Q: What surface does this 66-residue minibinder cover on its target, an Rrf2 family transcriptional regulator from Planctomycetota?

Target: MVVASGQFFSQRFSYGLHALAYVATKPAGELATLPELAEWILTVWPNASDTYLSNVVQRMARGKLLRSHRGIAGGYSLARAADKITVRDVVELLEGIETNRCGLSLDDECPVMGRCSIQRKLSKLEEGFLQALAGLTIAELANDIRATLPKKKRA

Starting binder: SPPASRYSSFYLFLRAYSLAHLLVQNPDDEDIRRLLRRAAAAFGAKNGLDSERVYEDLLEFAAENQ

The two are predicted to dock like this:
């Protein structure tokens, strides 16, 4: 079974990352409207929820990954340059980062009776993964998305 | 909805992914395998996925990214 990336992360994270990356595909000065984002998200998930998307996008505006522009010609832009927003930033806003707990117990019990060498190895791998996410920018994701977008848009 | 871990879906994934990577590096370590199966089950329960399938997919992914 191939597990889609959205299935590994929360629905909130999946909607947020895709919306943010799409906004980053817009030419400088152009805004992405909520209907435009909803239309694109439906190409990713046929059952996507407009209401849920709106809530996630608002969360990202409050968290300063997006900037909201009010009015008839309004919409969303990135809060900062696409190459200055990382996947780590999105994880921190939408998922949070848990770094202060023993990694061996997901239910507060140590299942391997104190094999702390495993915990140290896990911590190192987890830190390496988070560092890799800090190296992956929204600009890079936007470039990948641009290659798949329909050429006839903005009619 | 299923009983949810207090940990986010991302954290459950990160734990399971890291354990899969560690198991690929130490394939005979049954403590790591048991931990991976528990982590895959927790992630699967949170996301409505079959735990054995999650386990297999994570091991395949980790092995391909050596």
């Amino acid at each position: 079974m191939v597990v889609a990336s959205g299935q590994f992360f929360s629905q909130r994270f999946s909607y947020g990352l895709h919306a943010l990356a799409y906004v980053a595909t817009k030419p400088a000065g152009e805004l992405a409207t909520l209907p435009e984002l909803a239309e694109w998200i439906l190409t990713v998930w046929p059952n996507a929820s407009d209401t849920y998307l709106s809530n996630v996008v608002q969360r990202m505006a409050r968290g300063k990954l997006l900037r909201s522009h009010r009015g008839i010609a309004g919409g969303y832009s990135l809060a900062r340059a696409a190459d200055k927003i990382t996947v780590r930033d999105v994880v921190e806003l939408l998922e949070g980062i848990e770094t202060n707990r023993c990694g061996l117990s997901l239910d507060d019990e140590c299942p391997v009776m104190g094999r702390c060498s495993i915990q140290r190895k896990l911590s190192k791998l987890e830190e390496g993964f988070l560092q890799a996410l800090a190296g992956l920018t929204i600009a890079e994701l936007a470039n990948d998305i641009r290659a798949t977008l329909p050429k006839k848009k903005r009619a | 909805s299923p009983p949810a871990s207090r940990y986010s879906s991302f954290y459950l994934f990160l734990r399971a992914y890291s354990l899969a990577h560690l198991l690929v590096q130490n394939p005979d370590d049954e403590d790591i395998r048991r931990l991976l199966r528990r982590a895959a089950a927790a992630f699967g329960a949170k996301n409505g996925l079959d735990s054995e399938r999650v386990y297999e997919d994570l091991l395949e992914f980790a092995a391909e990214n050596q």

A: It covers a largely hydrophobic helix face from Ile118 to Leu133, the N-terminal segment around Phe8, and parts of the stretch from Val91 to Arg115. The structures and binding effects described here may be plausible, but all are predictions rather than measurements. Each step makes swaps in the baseline, the best binder so far.

Q: What does Leu14Phe/Arg53Gln do?

A: It is predicted to impair binding. Leu14, in binder helix 1, lies against target Glu126, Phe129 and Leu130, while Arg53 in helix 3 only grazes target Val2. A rigid ring may crowd leucine's site, but the variant has no reliable pose to confirm this.

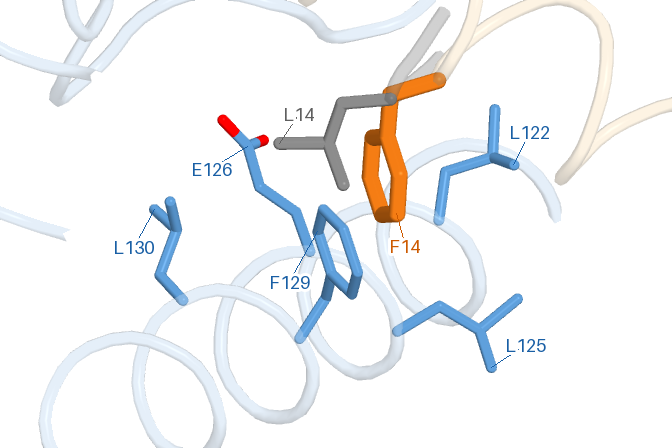
Leu14Phe is shown with the old side chain gray, the new one orange, and target residues including Glu126, Phe129 and Leu130 blue. Throughout, dashed lines are the polar contacts of just the one model drawn; some don't hold up in repeat predictions, and the text doesn't count them.

Q: And Ser9Val/Phe10Trp, in helix 1?

A: This too is predicted to impair binding. Ser9 hydrogen-bonds to the target's Phe8 backbone, and Phe10 nestles among target Phe9, Val91, Glu95, Phe129, Leu130 and Leu133. Valine lacks the hydroxyl and tryptophan may be oversized, though the variant cannot be placed with confidence.

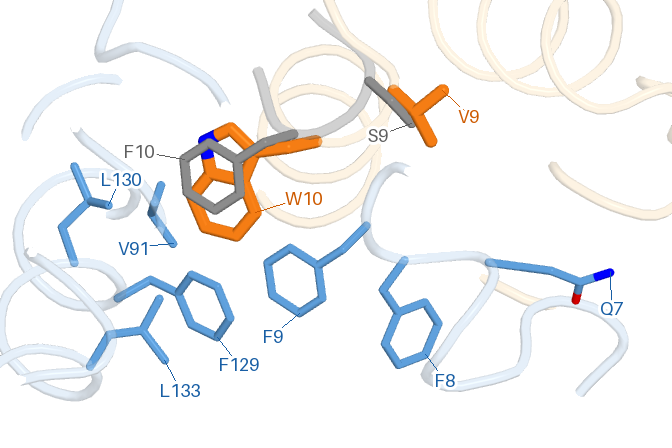
Ser9Val/Phe10Trp appears with target Phe8, Phe9, Val91 and Phe129.

Q: What about Leu19Ala, further along that helix?

A: The swap is predicted to improve binding and enters the baseline. Leucine rests against target Leu122, which alanine hardly reaches. Contacts also disappear elsewhere, so they do not explain the gain.

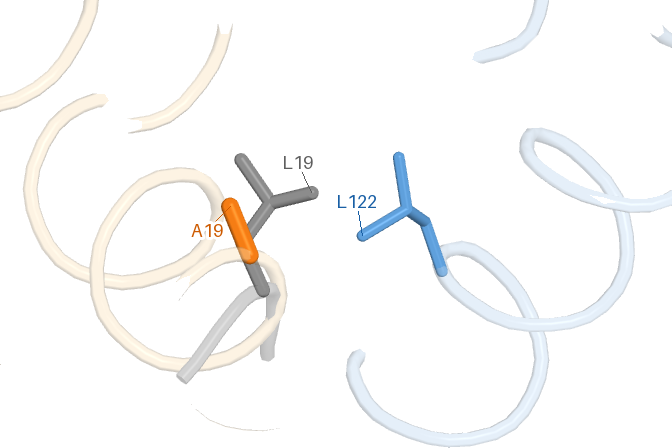
Leu19Ala is shown beside target Leu122.

Q: How does Ser9His/Leu14Lys fare?

A: It is predicted to impair binding severely. His9 meets target Ser10, and Lys14 keeps leucine's neighbours while adding a salt bridge to target Glu126. Burying a charge beside hydrophobic residues may cost more than the bridge returns, although histidine could share the blame.

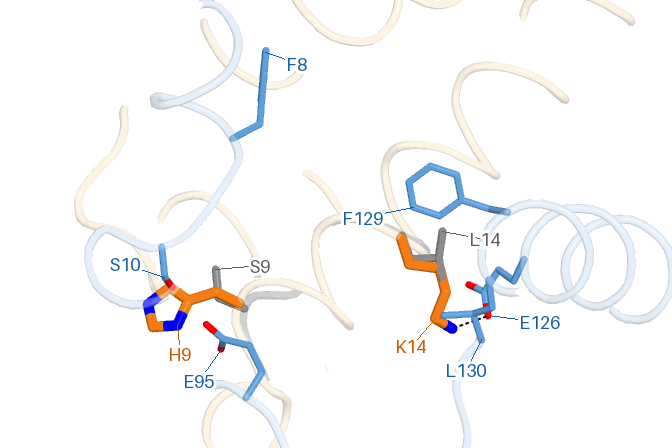
Ser9His/Leu14Lys appears with target Ser10, Glu126, Phe129 and Leu130.

Q: What comes of Tyr11Asn/Asn-like amide chemistry at 21, that is, Tyr11Asn/His21Gln?

A: These helix 1 swaps are predicted to improve binding, and both are kept. Tyr11 leans on target Ile97 and Glu98, whereas asparagine's amide hydrogen-bonds to the backbone of Gly96 and Glu98 in that loop. Gln21 reaches target Leu125, where histidine has no lasting contact. Either could help.

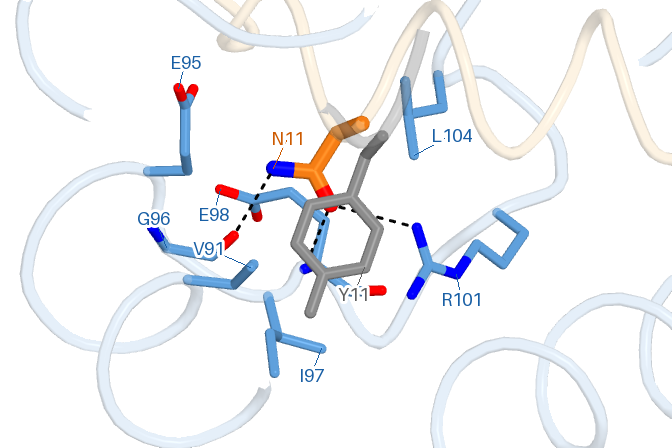
Tyr11Asn is shown with target Gly96, Ile97 and Glu98.

Q: And Asn11Phe/Phe13Leu?

A: This step is predicted to impair binding greatly. Phe11 touches the target loop but loses asparagine's hydrogen bonds. Nearby in helix 1, Phe13 spans target Val3, Phe8 and Phe129, while leucine retains only Phe8. Both losses plausibly matter.

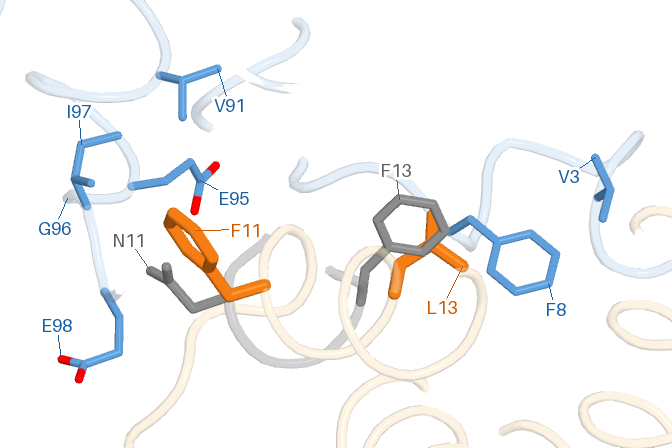
Asn11Phe/Phe13Leu appears with target Val3, Phe8, Gly96 and Glu98.

Q: What about Pro2Arg, in the N-terminal loop?

A: Predicted binding is essentially unchanged, and the baseline stays. Neither residue keeps steady contact with the target.

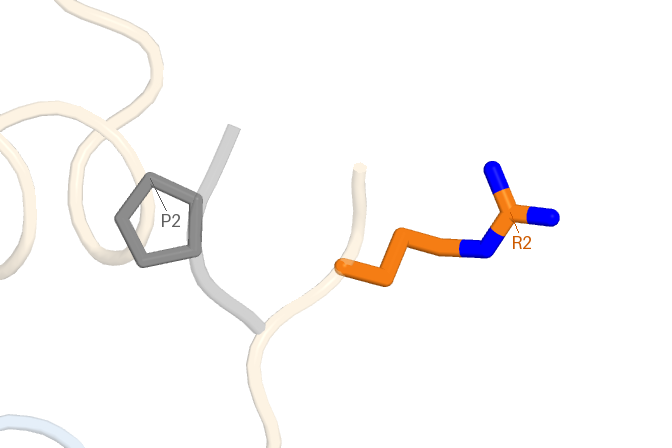
Pro2Arg is shown with the old binder overlaid on the new pose and no target residue near enough to draw.

Q: How about Leu49Phe/Glu64Asp?

A: The pair is predicted to be neutral and is not kept. In a binder loop, Phe49 adds target Gln7 to leucine's contact with Val2. In helix 3, the shorter Asp64 gives up a marginal contact with target Met1.

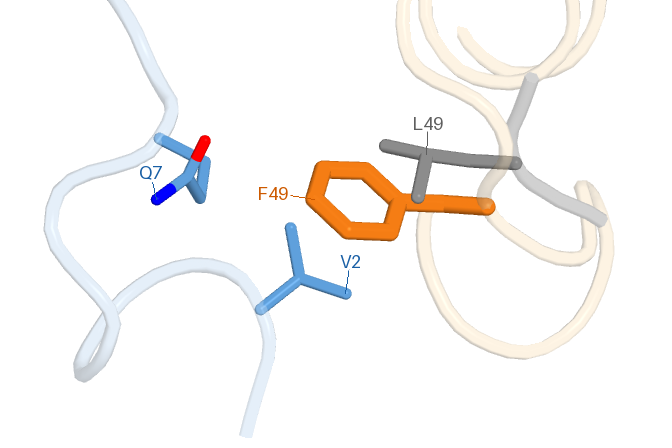
Leu49Phe appears beside target Val2 and Gln7.

Q: What does Ala19Leu/Leu35Met do?

A: Binding is expected to stay about level, so the baseline holds. Leu19 regains target Leu122, while position 35 in helix 2 trades target Pro111 and Leu122 for Val112, Met113 and Ile118. Since alanine earlier outperforms Leu19, the two swaps might offset each other.

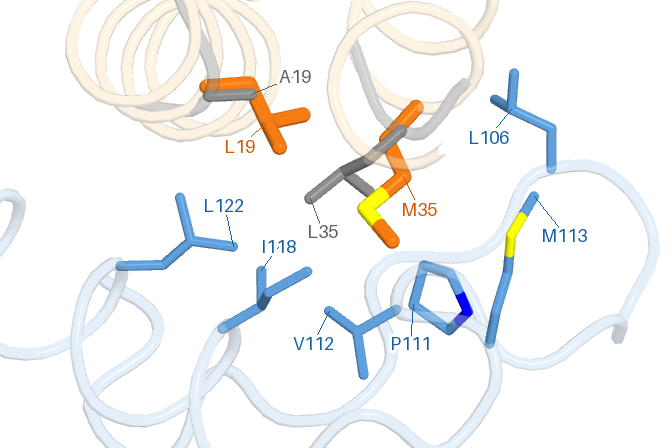
Ala19Leu/Leu35Met is shown with target Val112, Met113, Ile118 and Leu122.

Q: And Ser18Phe/Ala39His?

A: Together they are predicted to impair binding sharply. Ser18 in helix 1 sits against target Glu126, and Ala39 in helix 2 brushes target Leu106. Rings may not fit there, but without a dependable pose that remains a guess.

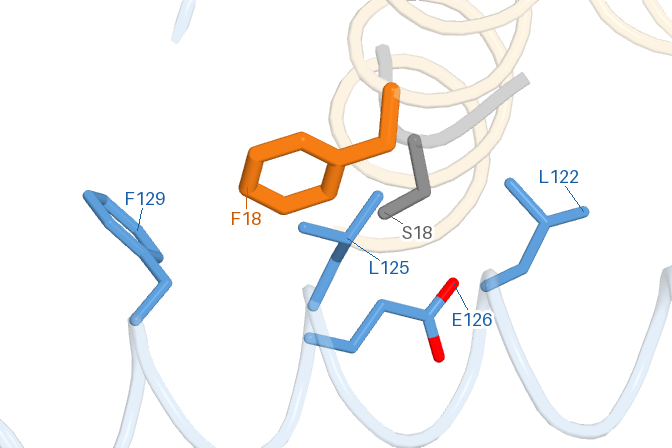
Ser18Phe appears with target Leu122, Leu125, Glu126 and Phe129.

Q: What happens with Phe13Val/Asp31Tyr?

A: The combination is predicted to impair binding. Val13 holds target Phe8 but loses Val3 and Phe129, as leucine does. In helix 2, Tyr31 lies against target Arg115 and Ile118 but, being uncharged, forfeits aspartate's salt bridge to that arginine.

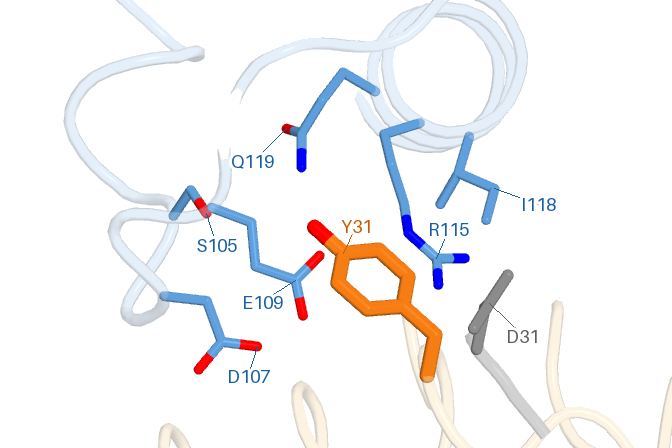
Asp31Tyr is shown with target Arg115 and Ile118.

Q: How does Phe10Ile/Ala39Leu compare?

A: It is predicted to impair binding heavily. Ile10 retains target Phe9, Val91 and Glu95 but no longer reaches Phe129, Leu130 or Leu133, suggesting an underfilled pocket. Leu39 settles against target Leu106, and its own effect cannot be separated.

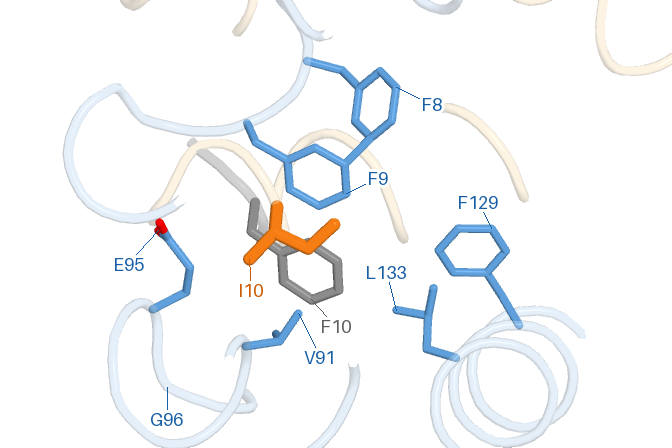
Phe10Ile appears with target Phe9, Val91, Phe129 and Leu133.

Q: And Ser9Tyr/Asn11Arg?

A: Binding is predicted to be strongly impaired. Tyr9 gains contact with target Ser10. Arg11 hydrogen-bonds to the target backbone at Leu104 and Ser105 instead of Gly96 and Glu98, so where those bonds form may matter more than simply having them.

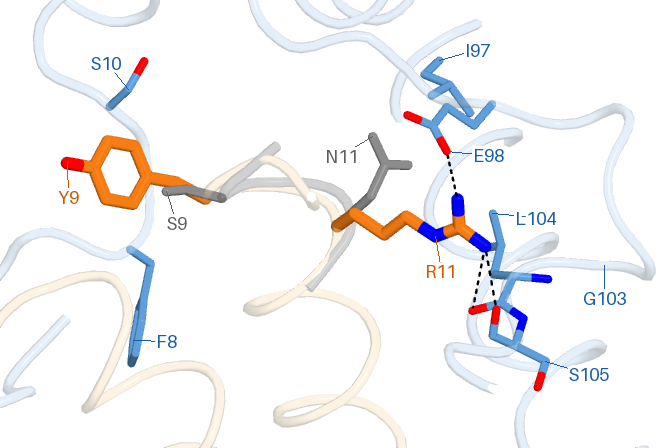
Ser9Tyr/Asn11Arg is shown with target Ser10, Glu98, Leu104 and Ser105.

Q: What about Phe10Leu/Leu12Ile?

A: That step is predicted to impair binding. Leu10 gains a backbone hydrogen bond with target Phe8 yet, like isoleucine, loses target Phe129, Leu130 and Leu133. Neither residue at binder position 12 engages the target steadily, so the missing ring is the likelier cause.

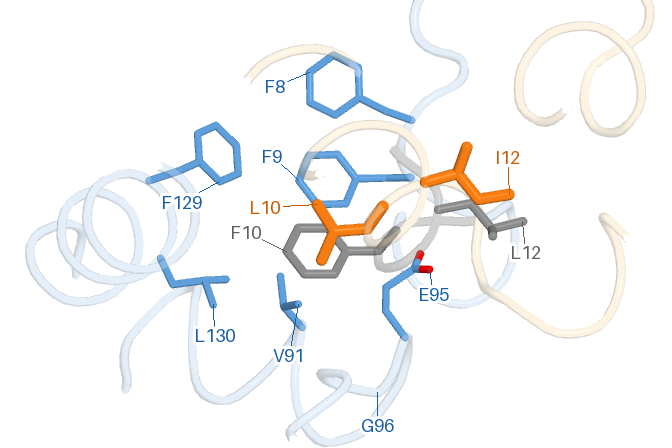
Phe10Leu/Leu12Ile appears with target Phe8, Phe9, Val91 and Phe129.

Q: What follows from Leu14Ile/Ala19Ser?

A: Little changes in predicted binding, and neither swap is kept. Isoleucine preserves leucine's hydrophobic character and its contacts with target Glu126, Phe129 and Leu130. Serine, like alanine, only skims target Leu122.

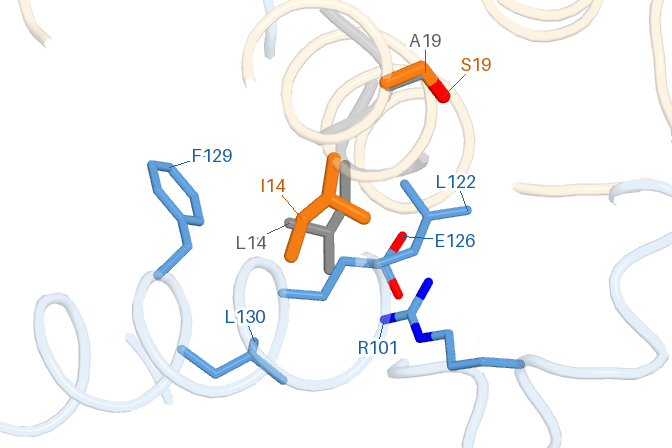
Leu14Ile/Ala19Ser is shown with target Leu122, Glu126, Phe129 and Leu130.

Q: And Ser9Gln/Leu49Arg?

A: This pair is predicted to improve binding and joins the baseline. Ser9 by now makes only glancing contacts, whereas the longer glutamine hydrogen-bonds to the backbone of target Phe8 and Phe9. Arg49 exchanges leucine's contact with target Val2 for a hydrogen bond to the Gln7 backbone. Both may help secure that N-terminal segment.

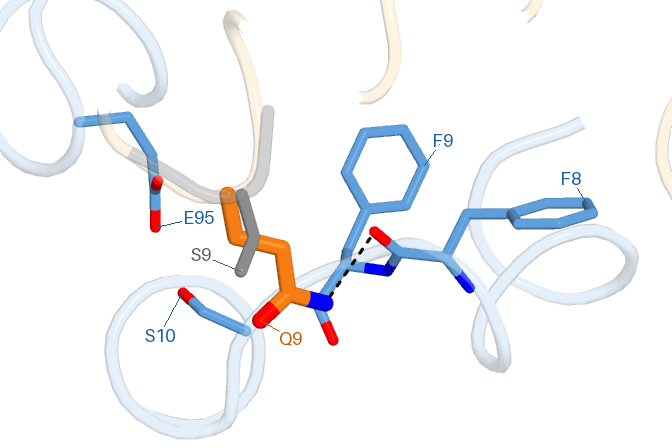
Ser9Gln appears with target Phe8, Phe9 and Ser10.

Q: How does Phe13Thr/Leu58Met fare?

A: It is predicted to impair binding. Thr13 hydrogen-bonds to the target's Phe8 backbone but loses phenylalanine's contacts with target Phe9 and Phe129, perhaps a poor trade in an aromatic cluster. In helix 3, Met58 touches target Phe8 as leucine does.

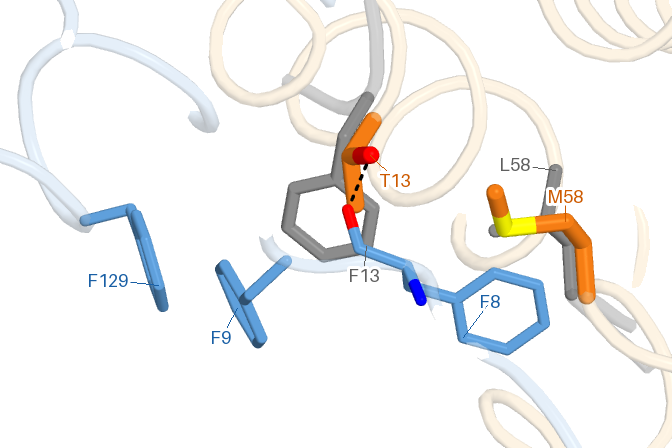
Phe13Thr/Leu58Met is shown with target Phe8, Phe9 and Phe129.

Q: What about Ala4Phe/Leu35Ala?

A: These swaps are predicted to impair binding. In the binder's N-terminal loop, Phe4 adds only a faint contact with target Leu106. Ala35 touches target Leu104 in place of Leu122, possibly loosening the hold on the target helix.

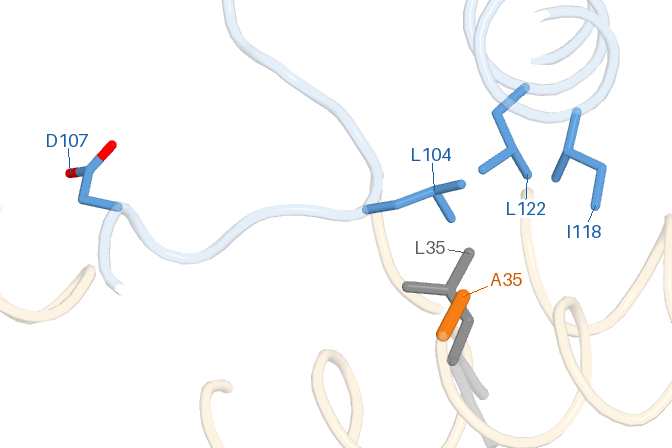
Leu35Ala appears with target Leu104, Ile118 and Leu122.

Q: Which design is best overall?

A: The one carrying Ser9Gln/Tyr11Asn/Leu19Ala/His21Gln/Leu49Arg, which is predicted to bind far better than the start: SPPASRYSQFNLFLRAYSAAQLLVQNPDDEDIRRLLRRAAAAFGAKNGRDSERVYEDLLEFAAENQ

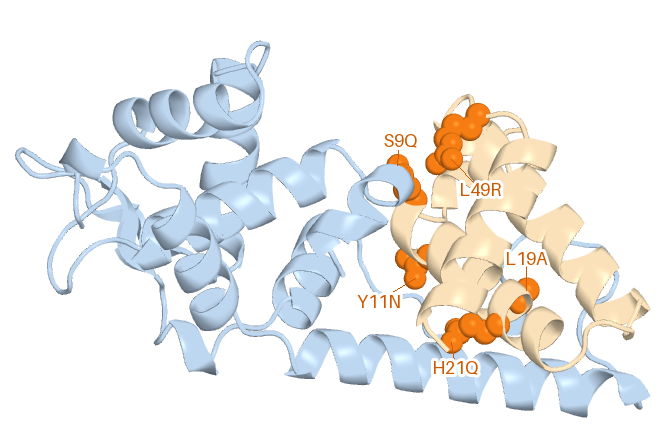
The final complex shows the target pale blue, the binder pale orange, and side chains differing from the start as orange spheres.

Q: What does this target want from a binder?

A: The predictions favor a hydrophobic core on binder helix 1: Phe10 spanning the target's pocket from Val91 to Leu133, Phe13 bridging target Phe8 and Phe129, and leucine or isoleucine at 14. Binder Leu22, Ile32 and Leu35 extend the coverage of the target helix, and Arg15 pairs with target Glu126.

Around that core, they favor polar side chains that reach target backbone, namely Gln9, Asn11 and Arg49, along with Gln21 and a small residue at 19. They disfavor replacing the phenylalanines at 10 and 13, lysine or a ring at 14, rings at 9, 11 or 18, and bulk at 39. Most of these swaps come in pairs, so their individual effects remain inferences.